# An antibody Fv against galt-1, mutation by mutation

The starting design is an antibody Fv modelled against the beta-1,4-galactosyltransferase galt-1 of Caenorhabditis elegans, with both chains resting on a patch of loops, strands and helices. Residues are numbered sequentially along each chain shown.

Target sequence: KMSICVPALFGNGYDAKRIVEFIELNTLQGIEKIYIYTNQKELDGSMKKTLKYYSDNHKITLIDYTLPFREDGVWYHGQLATVTDCLLRNTGITKYTFFNDFDEFFVPVIKSRTLFETISGLFEDPTIGSQRTALKYINAKIKSAPYSLKNIVSEKRIETRFTKCVVRPEMVFEQGIHHTSRVIQDNYKTVSHGGSLLRVYHYKDK

Starting Fv: VH: QVQLVESGGGVVQPGRSLRLSCAASGFTFSSYFMNWVRQAPGKGLEWVAVIWTKGDEEYYADSVEGRFTISRDNSKNTLYLQMNGLRAEDTAVYYCARELYWHDLEFDYWGQGTLVTVSS VL: EIVLTQSPDFQSVTPKEKVTITCRASQRITSYLHWYQQKPDQSPKLLIKRASESFSGVPSRFSGSGSGTDFTLTINSLEAEDAAAYYCHQFYNWPYTFGPGTKVDIK

Predicted starting complex, target first:
Amino acid sequence: KMSICVPALFGNGYDAKRIVEFIELNTLQGIEKIYIYTNQKELDGSMKKTLKYYSDNHKITLIDYTLPFREDGVWYHGQLATVTDCLLRNTGITKYTFFNDFDEFFVPVIKSRTLFETISGLFEDPTIGSQRTALKYINAKIKSAPYSLKNIVSEKRIETRFTKCVVRPEMVFEQGIHHTSRVIQDNYKTVSHGGSLLRVYHYKDK
Amino acid sequence: QVQLVESGGGVVQPGRSLRLSCAASGFTFSSYFMNWVRQAPGKGLEWVAVIWTKGDEEYYADSVEGRFTISRDNSKNTLYLQMNGLRAEDTAVYYCARELYWHDLEFDYWGQGTLVTVSS
Amino acid sequence: EIVLTQSPDFQSVTPKEKVTITCRASQRITSYLHWYQQKPDQSPKLLIKRASESFSGVPSRFSGSGSGTDFTLTINSLEAEDAAAYYCHQFYNWPYTFGPGTKVDIK
């Protein structure tokens, strides 16, 4: 019913422990599949084992994707290519697809509701193809402490430049990293959610 | 028993500042979202602001954003509203209300309100 | 911002008669709407939550219905103590908004 597309290519700067936390916490929220794009040749042994474990257990789909070089323009367009590929993999298969980075979580505000129930309510209008919301930063400088979706204390600043989306994949024609660029029909909508029911938390290390 | 008691209202001139307080008792204050809702004399209810349990998430109505600041001190079981740049249209009874994020975000208890009058 | 409108603005109703109050949202909000009652010179009180669920202690003559954009509060047999203003309130998105209110008086 729900999947995550991680549009950023990763292969450095993340340890396996944080990836385990990302996958496990999102699985607990009801995410059924996570699509990960990486250059597998650049992964260390611990990361390879971790990703293989989750791939073998059908929690992730690991897609080997290598950019020819790392320049800002190529990196951005490479991210858009992974977003497009991931959107197409979910079209006709997944009801709701989230686009977020490895250190970002969509979290229900109402504690008695699941992520799926929350998203289903926000998409009750059948013409809505995309929900977009701003994110809040959480300071994760407490090393070795695992991420937690309970008792969150976030910074007061709201990041409005880098919103994140959850979409109905079959209704989206062109998906960006931070917004839905185009829906497939003029009567379908992209909407913004202010955060009363659903929040996006970004766990930053620095 | 649950009590919410607002205070700090009064008569002030436009452009001045006022700070409202809401003293909570009879429940675990730190476990609830808290809201300010106002009502101009003879008018309907208008939501002003919300603050979450830890004081790190706060949101404002467009009419007050940039001028009002909601805050809380969980050690004192007190909710605050700092009102700067007051205008005549801010004249209202200000209610504090607790919000249940375990259920459906309903406001199940409201204080008695405190009157703020902005006039020259 | 989600605008709520209410109809009628005012009703004067004979005791024991049925009262119907409507609330319309400017966009679909599922059932994420509460109803509050405010008697003269009192603070608001929660009446109906999530469009149709009665709050604890609310008399059975009060009921709510609706989903999407159109919502109704019904008082099946008006009592004298029901003279009050009634407000709908959406919790679908920030900023939270209230309807303008419907005042109900006894004839």

Heavy-chain CDR-H3 runs along the target loop from Val109 to Arg113, while heavy-chain Phe33 and Trp52 lie against target Val109. CDR-H2 presents an acidic stretch, heavy-chain Asp56, Glu57 and Glu58, to target Lys136, Ser154, Lys156 and Arg199. On the light-chain side, CDR-L1 sits by target Gly121, Glu124 and Asp125, and CDR-L3 covers the target segment from His193 to Leu197.

All structures here are computed, and each outcome reflects a prediction about the interface rather than a measured affinity.

## Heavy-chain His103Val

The first candidate carries heavy-chain His103Val, and computed binding goes down sharply from the start. The histidine, in CDR-H3, only grazes target Ile110 and Ser112, yet with valine the Fv can no longer be placed reliably. Valine is branched close to the backbone and has no polar group, which may matter, but such faint contacts do not explain so large a loss. The starting design remains the running best.

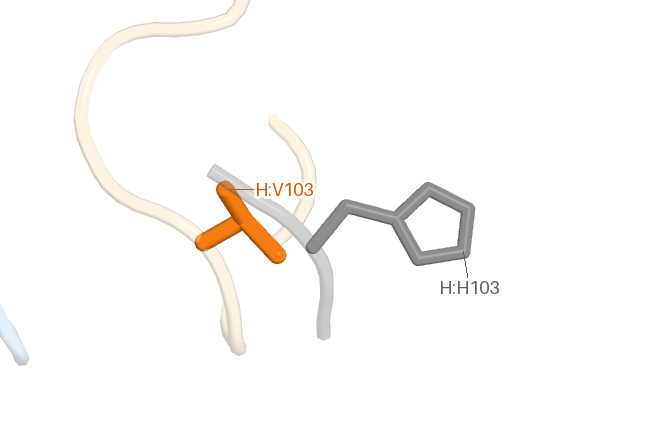
Heavy-chain His103Val, with the old binder laid onto the new pose, the old side chain gray and the new one orange; target residues are blue in the close-ups, though none is near enough to appear here. In every panel, a dashed line is a polar contact in that particular model; the description keeps to bonds found in a majority of the models.

## Heavy-chain Asp56Glu

With heavy-chain Asp56Glu, computed binding falls a long way. In CDR-H2, the aspartate hydrogen-bonds to the side chain and backbone of target Ser154, while its own backbone bonds to target Lys136. The glutamate variant has no dependable pose and is set aside. Since the charge is unchanged, the likely difficulty is reach: an extra methylene could carry the carboxylate past its partner.

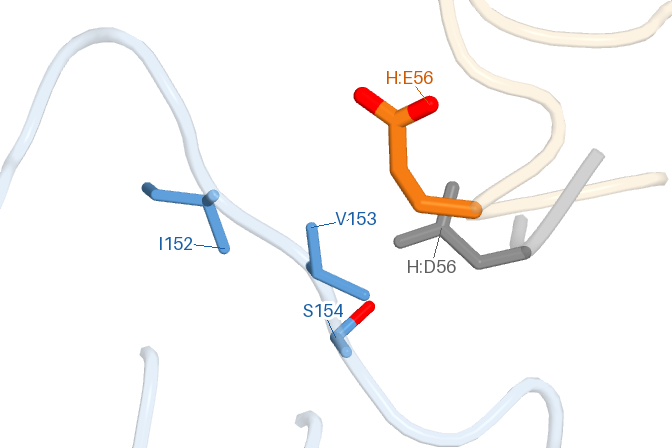
Heavy-chain Asp56Glu beside target Ile152, Val153 and Ser154.

## Heavy-chain Asp56Tyr

Heavy-chain Asp56Tyr also sends computed binding far down. A bulky, neutral ring replaces the small carboxylate that engages target Ser154, and the position of the Fv becomes uncertain. Taken with the glutamate result, this suggests a site suited to a short hydrogen-bond acceptor. Aspartate stays.

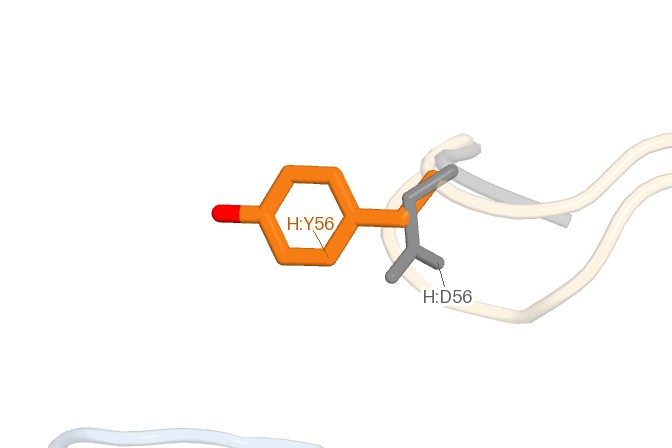
Heavy-chain Asp56Tyr, with the old binder superposed on the new pose and no target residue close enough to draw.

## Heavy-chain His103Thr

Heavy-chain His103Thr raises computed binding, and this candidate becomes the running best. Threonine brushes target Ile110 and Ser112, as histidine does, and now Arg113 too. Elsewhere, backbone hydrogen bonds are lost from heavy-chain Gly55 to target Lys156 and from light-chain Asn93 to target Ser196, so the contacts offer no clear reason for the gain.

The comparison with valine tells us more. The two side chains have nearly the same shape, but threonine has a hydroxyl where valine has a methyl. A small, polar residue may suit the conformation or solvent exposure of this loop.

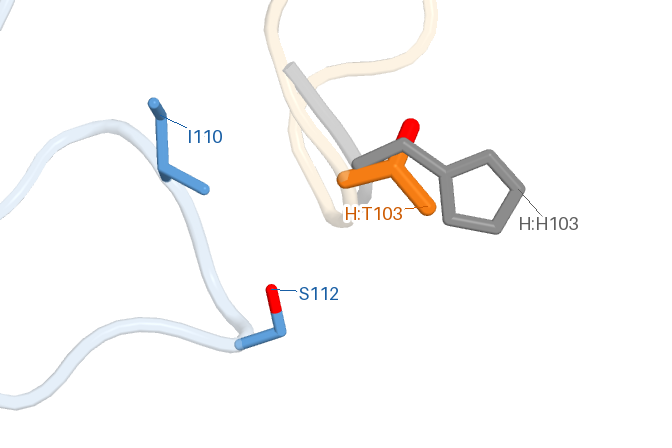
Heavy-chain His103Thr with target Ile110 and Ser112.

## Light-chain Thr30Arg

Adding light-chain Thr30Arg to the new running best makes computed binding drop steeply. This CDR-L1 threonine rests against Gly121 and Glu124 on a target helix. Arginine might look like a natural partner for that glutamate, but no trustworthy complex emerges. Its length may be hard to accommodate so close to the helix, and the mutation is not kept.

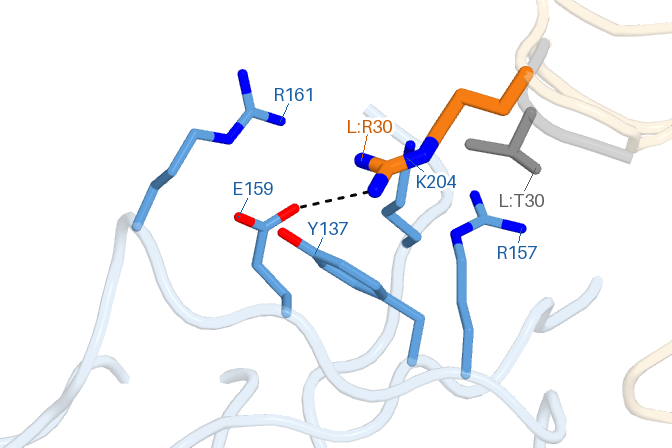
Light-chain Thr30Arg, with the old binder laid onto the new pose, near target Tyr137, Arg157, Glu159, Arg161 and Lys204.

## Heavy-chain Asp104Glu

The next candidate has heavy-chain Asp104Glu, and computed binding goes down by a wide margin. The CDR-H3 aspartate forms a salt bridge with target Arg113. Glutamate could do so in principle, yet it leaves the Fv without a settled placement. As at heavy-chain position 56, the distance from backbone to carboxylate appears to matter, and the aspartate is retained.

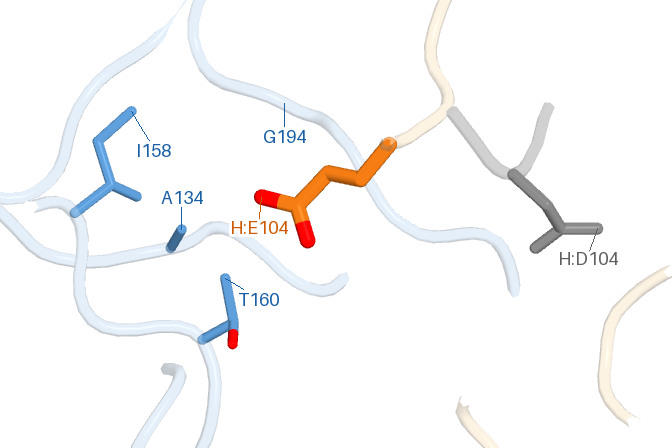
Heavy-chain Asp104Glu, with the old binder overlaid on the new pose, alongside target Ala134, Ile158, Thr160 and Gly194.

## Light-chain Tyr32Ser

Light-chain Tyr32Ser brings a large fall in computed binding. In the running best, this CDR-L1 tyrosine hydrogen-bonds to target Arg113 and lies against both that arginine and Leu197. Serine keeps a hydroxyl but has neither the ring's surface nor its reach, which plausibly explains why no convincing pose is found. Tyrosine is carried forward.

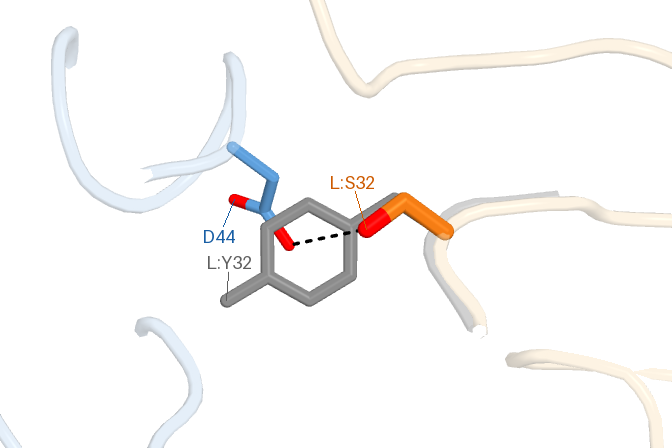
Light-chain Tyr32Ser and target Asp44, with the old binder laid onto the new pose.

## Light-chain Thr30His

With light-chain Thr30His, computed binding holds about level. Histidine preserves the packing against target Gly121 and Glu124 and adds hydrogen bonds to Glu124 from its side chain and backbone. Across the interface, heavy-chain Glu57 trades its salt bridge with target Arg199 for one with Lys136 and a hydrogen bond to Ser154, while heavy-chain Trp52 meets target Leu149. The added contacts bring no net predicted benefit, so the running best keeps threonine.

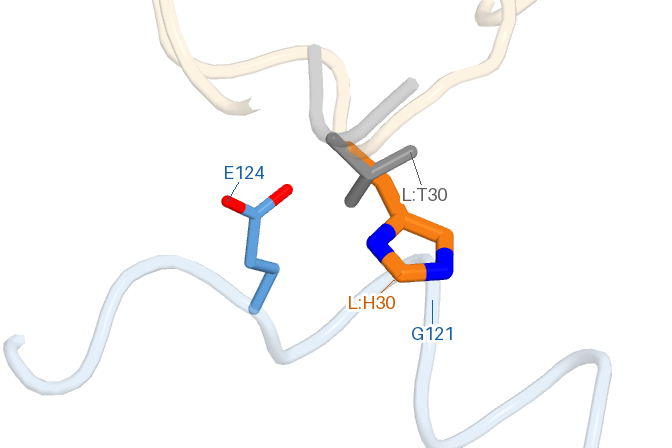
Light-chain Thr30His next to target Gly121 and Glu124.

## Light-chain Asn93Leu

Light-chain Asn93Leu drives computed binding far down. The CDR-L3 asparagine lies against target His193 and hydrogen-bonds to it and to the backbone of Gly194. Leucine is similar in size, but its side chain cannot make those bonds, and the resulting pose is unreliable. The amide's polarity is probably what suits this site, so asparagine remains.

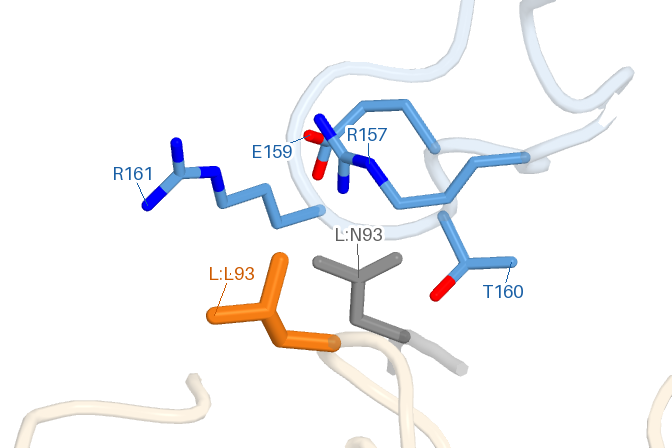
Light-chain Asn93Leu, with the old binder superposed on the new pose, near target Arg157, Glu159, Thr160 and Arg161.

## Light-chain Thr30Ser

For light-chain Thr30Ser, computed binding goes up. Where threonine touches target Gly121 and Glu124, serine in this model touches only Glu124, and light-chain Tyr32 gains contact with Gly121. Removing a methyl group may let CDR-L1 settle more comfortably against the helix. Size alone cannot be the whole explanation, since histidine is tolerated here although arginine is not. The serine joins heavy-chain Thr103 in the running best.

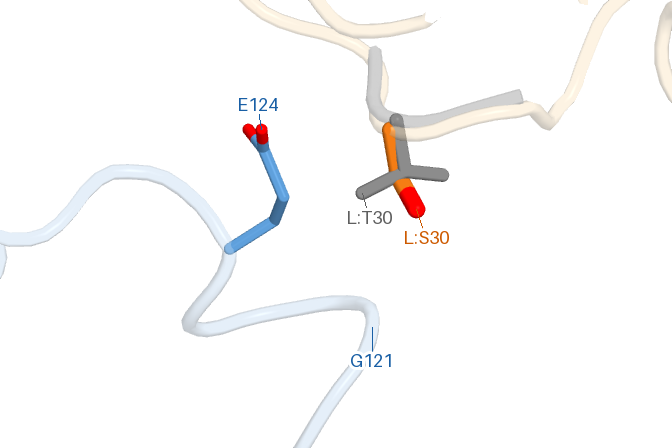
Light-chain Thr30Ser with target Gly121 and Glu124.

## Heavy-chain Trp102Glu

Heavy-chain Trp102Glu lifts computed binding further. The CDR-H3 tryptophan leans on target Lys111 and hydrogen-bonds through its backbone to target Ser112. Glutamate preserves these interactions and adds a salt bridge to Lys111; heavy-chain Glu58 also picks up a salt bridge with target Lys156.

A lysine offers both a hydrocarbon stem and a charged tip. Glutamate can lie along the stem while pairing with the tip, which probably explains why the large ring is dispensable. This candidate becomes the running best.

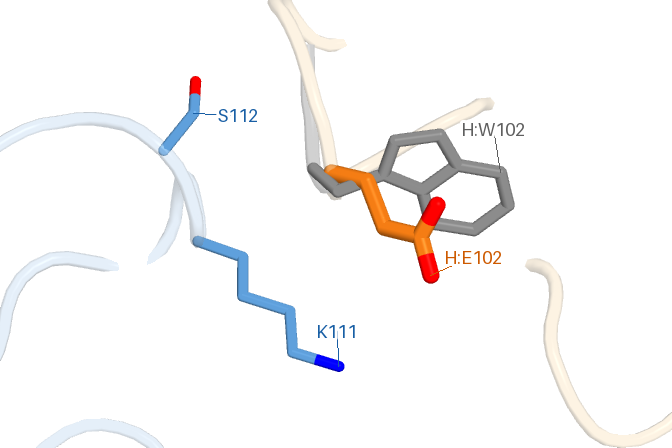
Heavy-chain Trp102Glu beside target Lys111 and Ser112.

## Heavy-chain Leu105Met

Heavy-chain Leu105Met takes computed binding down slightly. The CDR-H3 leucine sits against target Ile110, and methionine reaches Val109 as well. Heavy-chain Glu57 gains a salt bridge to target Lys136 and heavy-chain Tyr59 a hydrogen bond to target Arg199, but light-chain Asn93 loses its packing against target His193. That loss, or the cost of ordering a more flexible side chain, may offset the additions. Leucine is kept.

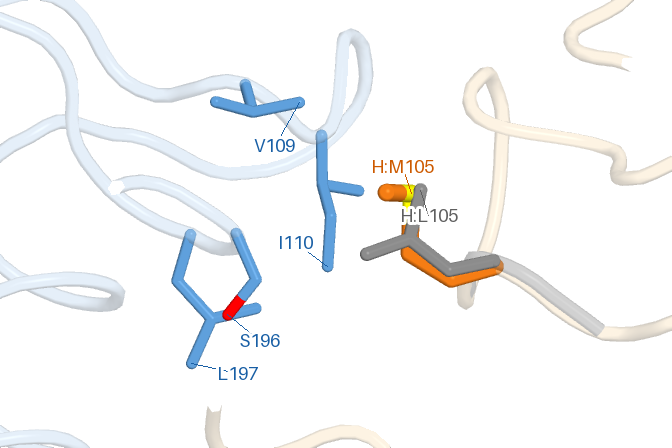
Heavy-chain Leu105Met among target Val109, Ile110, Ser196 and Leu197.

## Heavy-chain Gly55Glu

After heavy-chain Gly55Glu, computed binding is essentially unchanged. In the running best, this CDR-H2 glycine again has its backbone hydrogen bond to target Lys156, whereas glutamate only skims the lysine and forms no salt bridge. Heavy-chain Asp56 gains contact with that lysine and heavy-chain Glu57 engages target Lys136 and Ser154, but heavy-chain Glu102 loses its bridge to target Lys111. The changes seem to cancel, and glycine stays.

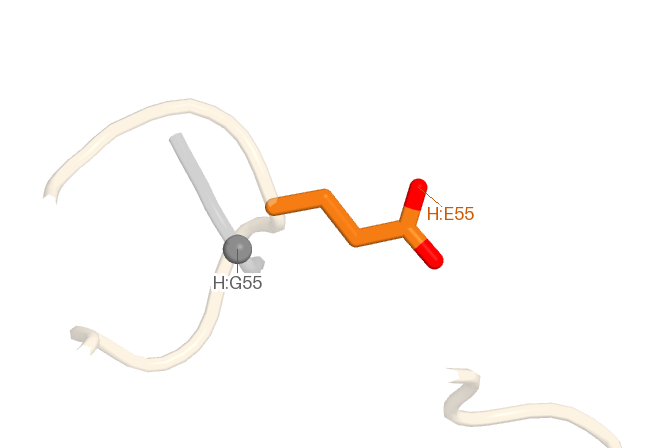
Heavy-chain Gly55Glu, with no target residue near enough to be shown.

## Light-chain Tyr32His

Light-chain Tyr32His lowers computed binding greatly and is not carried forward. By now the tyrosine rests against target Gly121 and Leu197, spanning a helix and a loop. With histidine, the Fv has no well-defined position on the target. As serine fares similarly, neither a hydroxyl alone nor a smaller, more polar ring seems able to replace tyrosine's broad surface.

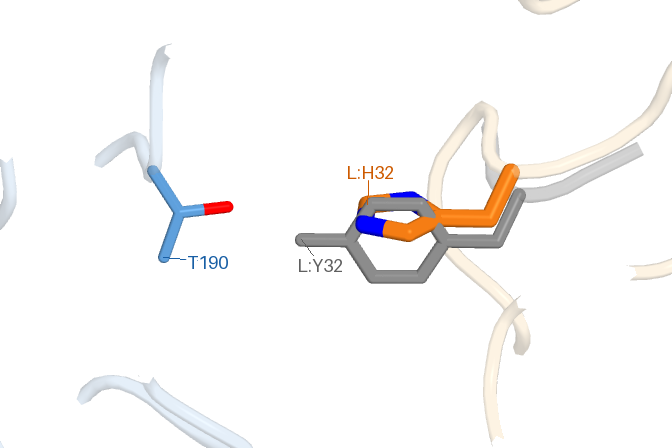
Light-chain Tyr32His and target Thr190, with the old binder overlaid on the new pose.

## The design with heavy-chain His103Thr and Trp102Glu and light-chain Thr30Ser

The best design of the series combines these three mutations. Its computed binding is far above that of the start, and its interface is predicted with confidence.

Final Fv: VH: QVQLVESGGGVVQPGRSLRLSCAASGFTFSSYFMNWVRQAPGKGLEWVAVIWTKGDEEYYADSVEGRFTISRDNSKNTLYLQMNGLRAEDTAVYYCARELYETDLEFDYWGQGTLVTVSS VL: EIVLTQSPDFQSVTPKEKVTITCRASQRISSYLHWYQQKPDQSPKLLIKRASESFSGVPSRFSGSGSGTDFTLTINSLEAEDAAAYYCHQFYNWPYTFGPGTKVDIK

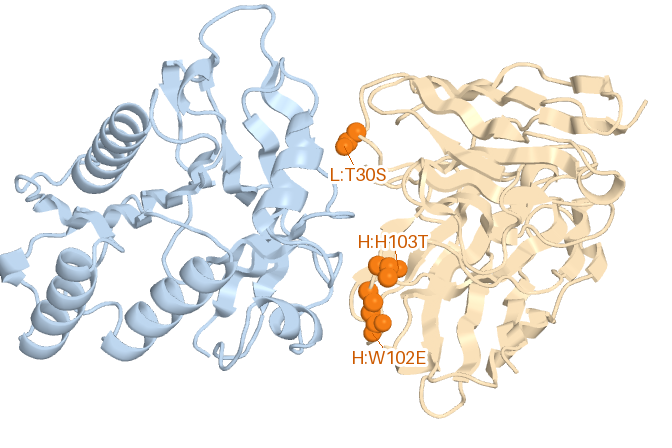
The whole final complex, with the target pale blue, the binder pale orange, and the side chains from heavy-chain Trp102Glu and His103Thr and light-chain Thr30Ser as orange spheres.

## What this target wants from a binder

The predictions favor well-placed acidic residues along the target's basic surface: glutamate at heavy-chain 102 for target Lys111, aspartate at heavy-chain 104 for target Arg113, and aspartate at heavy-chain 56 for hydrogen bonding to target Ser154. Within CDR-H3, they also favor a small, polar threonine at 103 and, narrowly, leucine over methionine at 105, against target Ile110.

On the light chain, they favor serine at 30 beside the target helix, tyrosine at 32 across target Gly121 and Leu197, and asparagine at 93 to bond with target His193 and the neighboring backbone.

The changes to avoid, on these predictions, are lengthening either heavy-chain aspartate, putting tyrosine at heavy-chain 56 or arginine at light-chain 30, shrinking light-chain Tyr32, and using nonpolar lookalikes at heavy-chain 103 or light-chain 93. A complementary charge appears to help only where the side chain's length and direction bring it to its partner.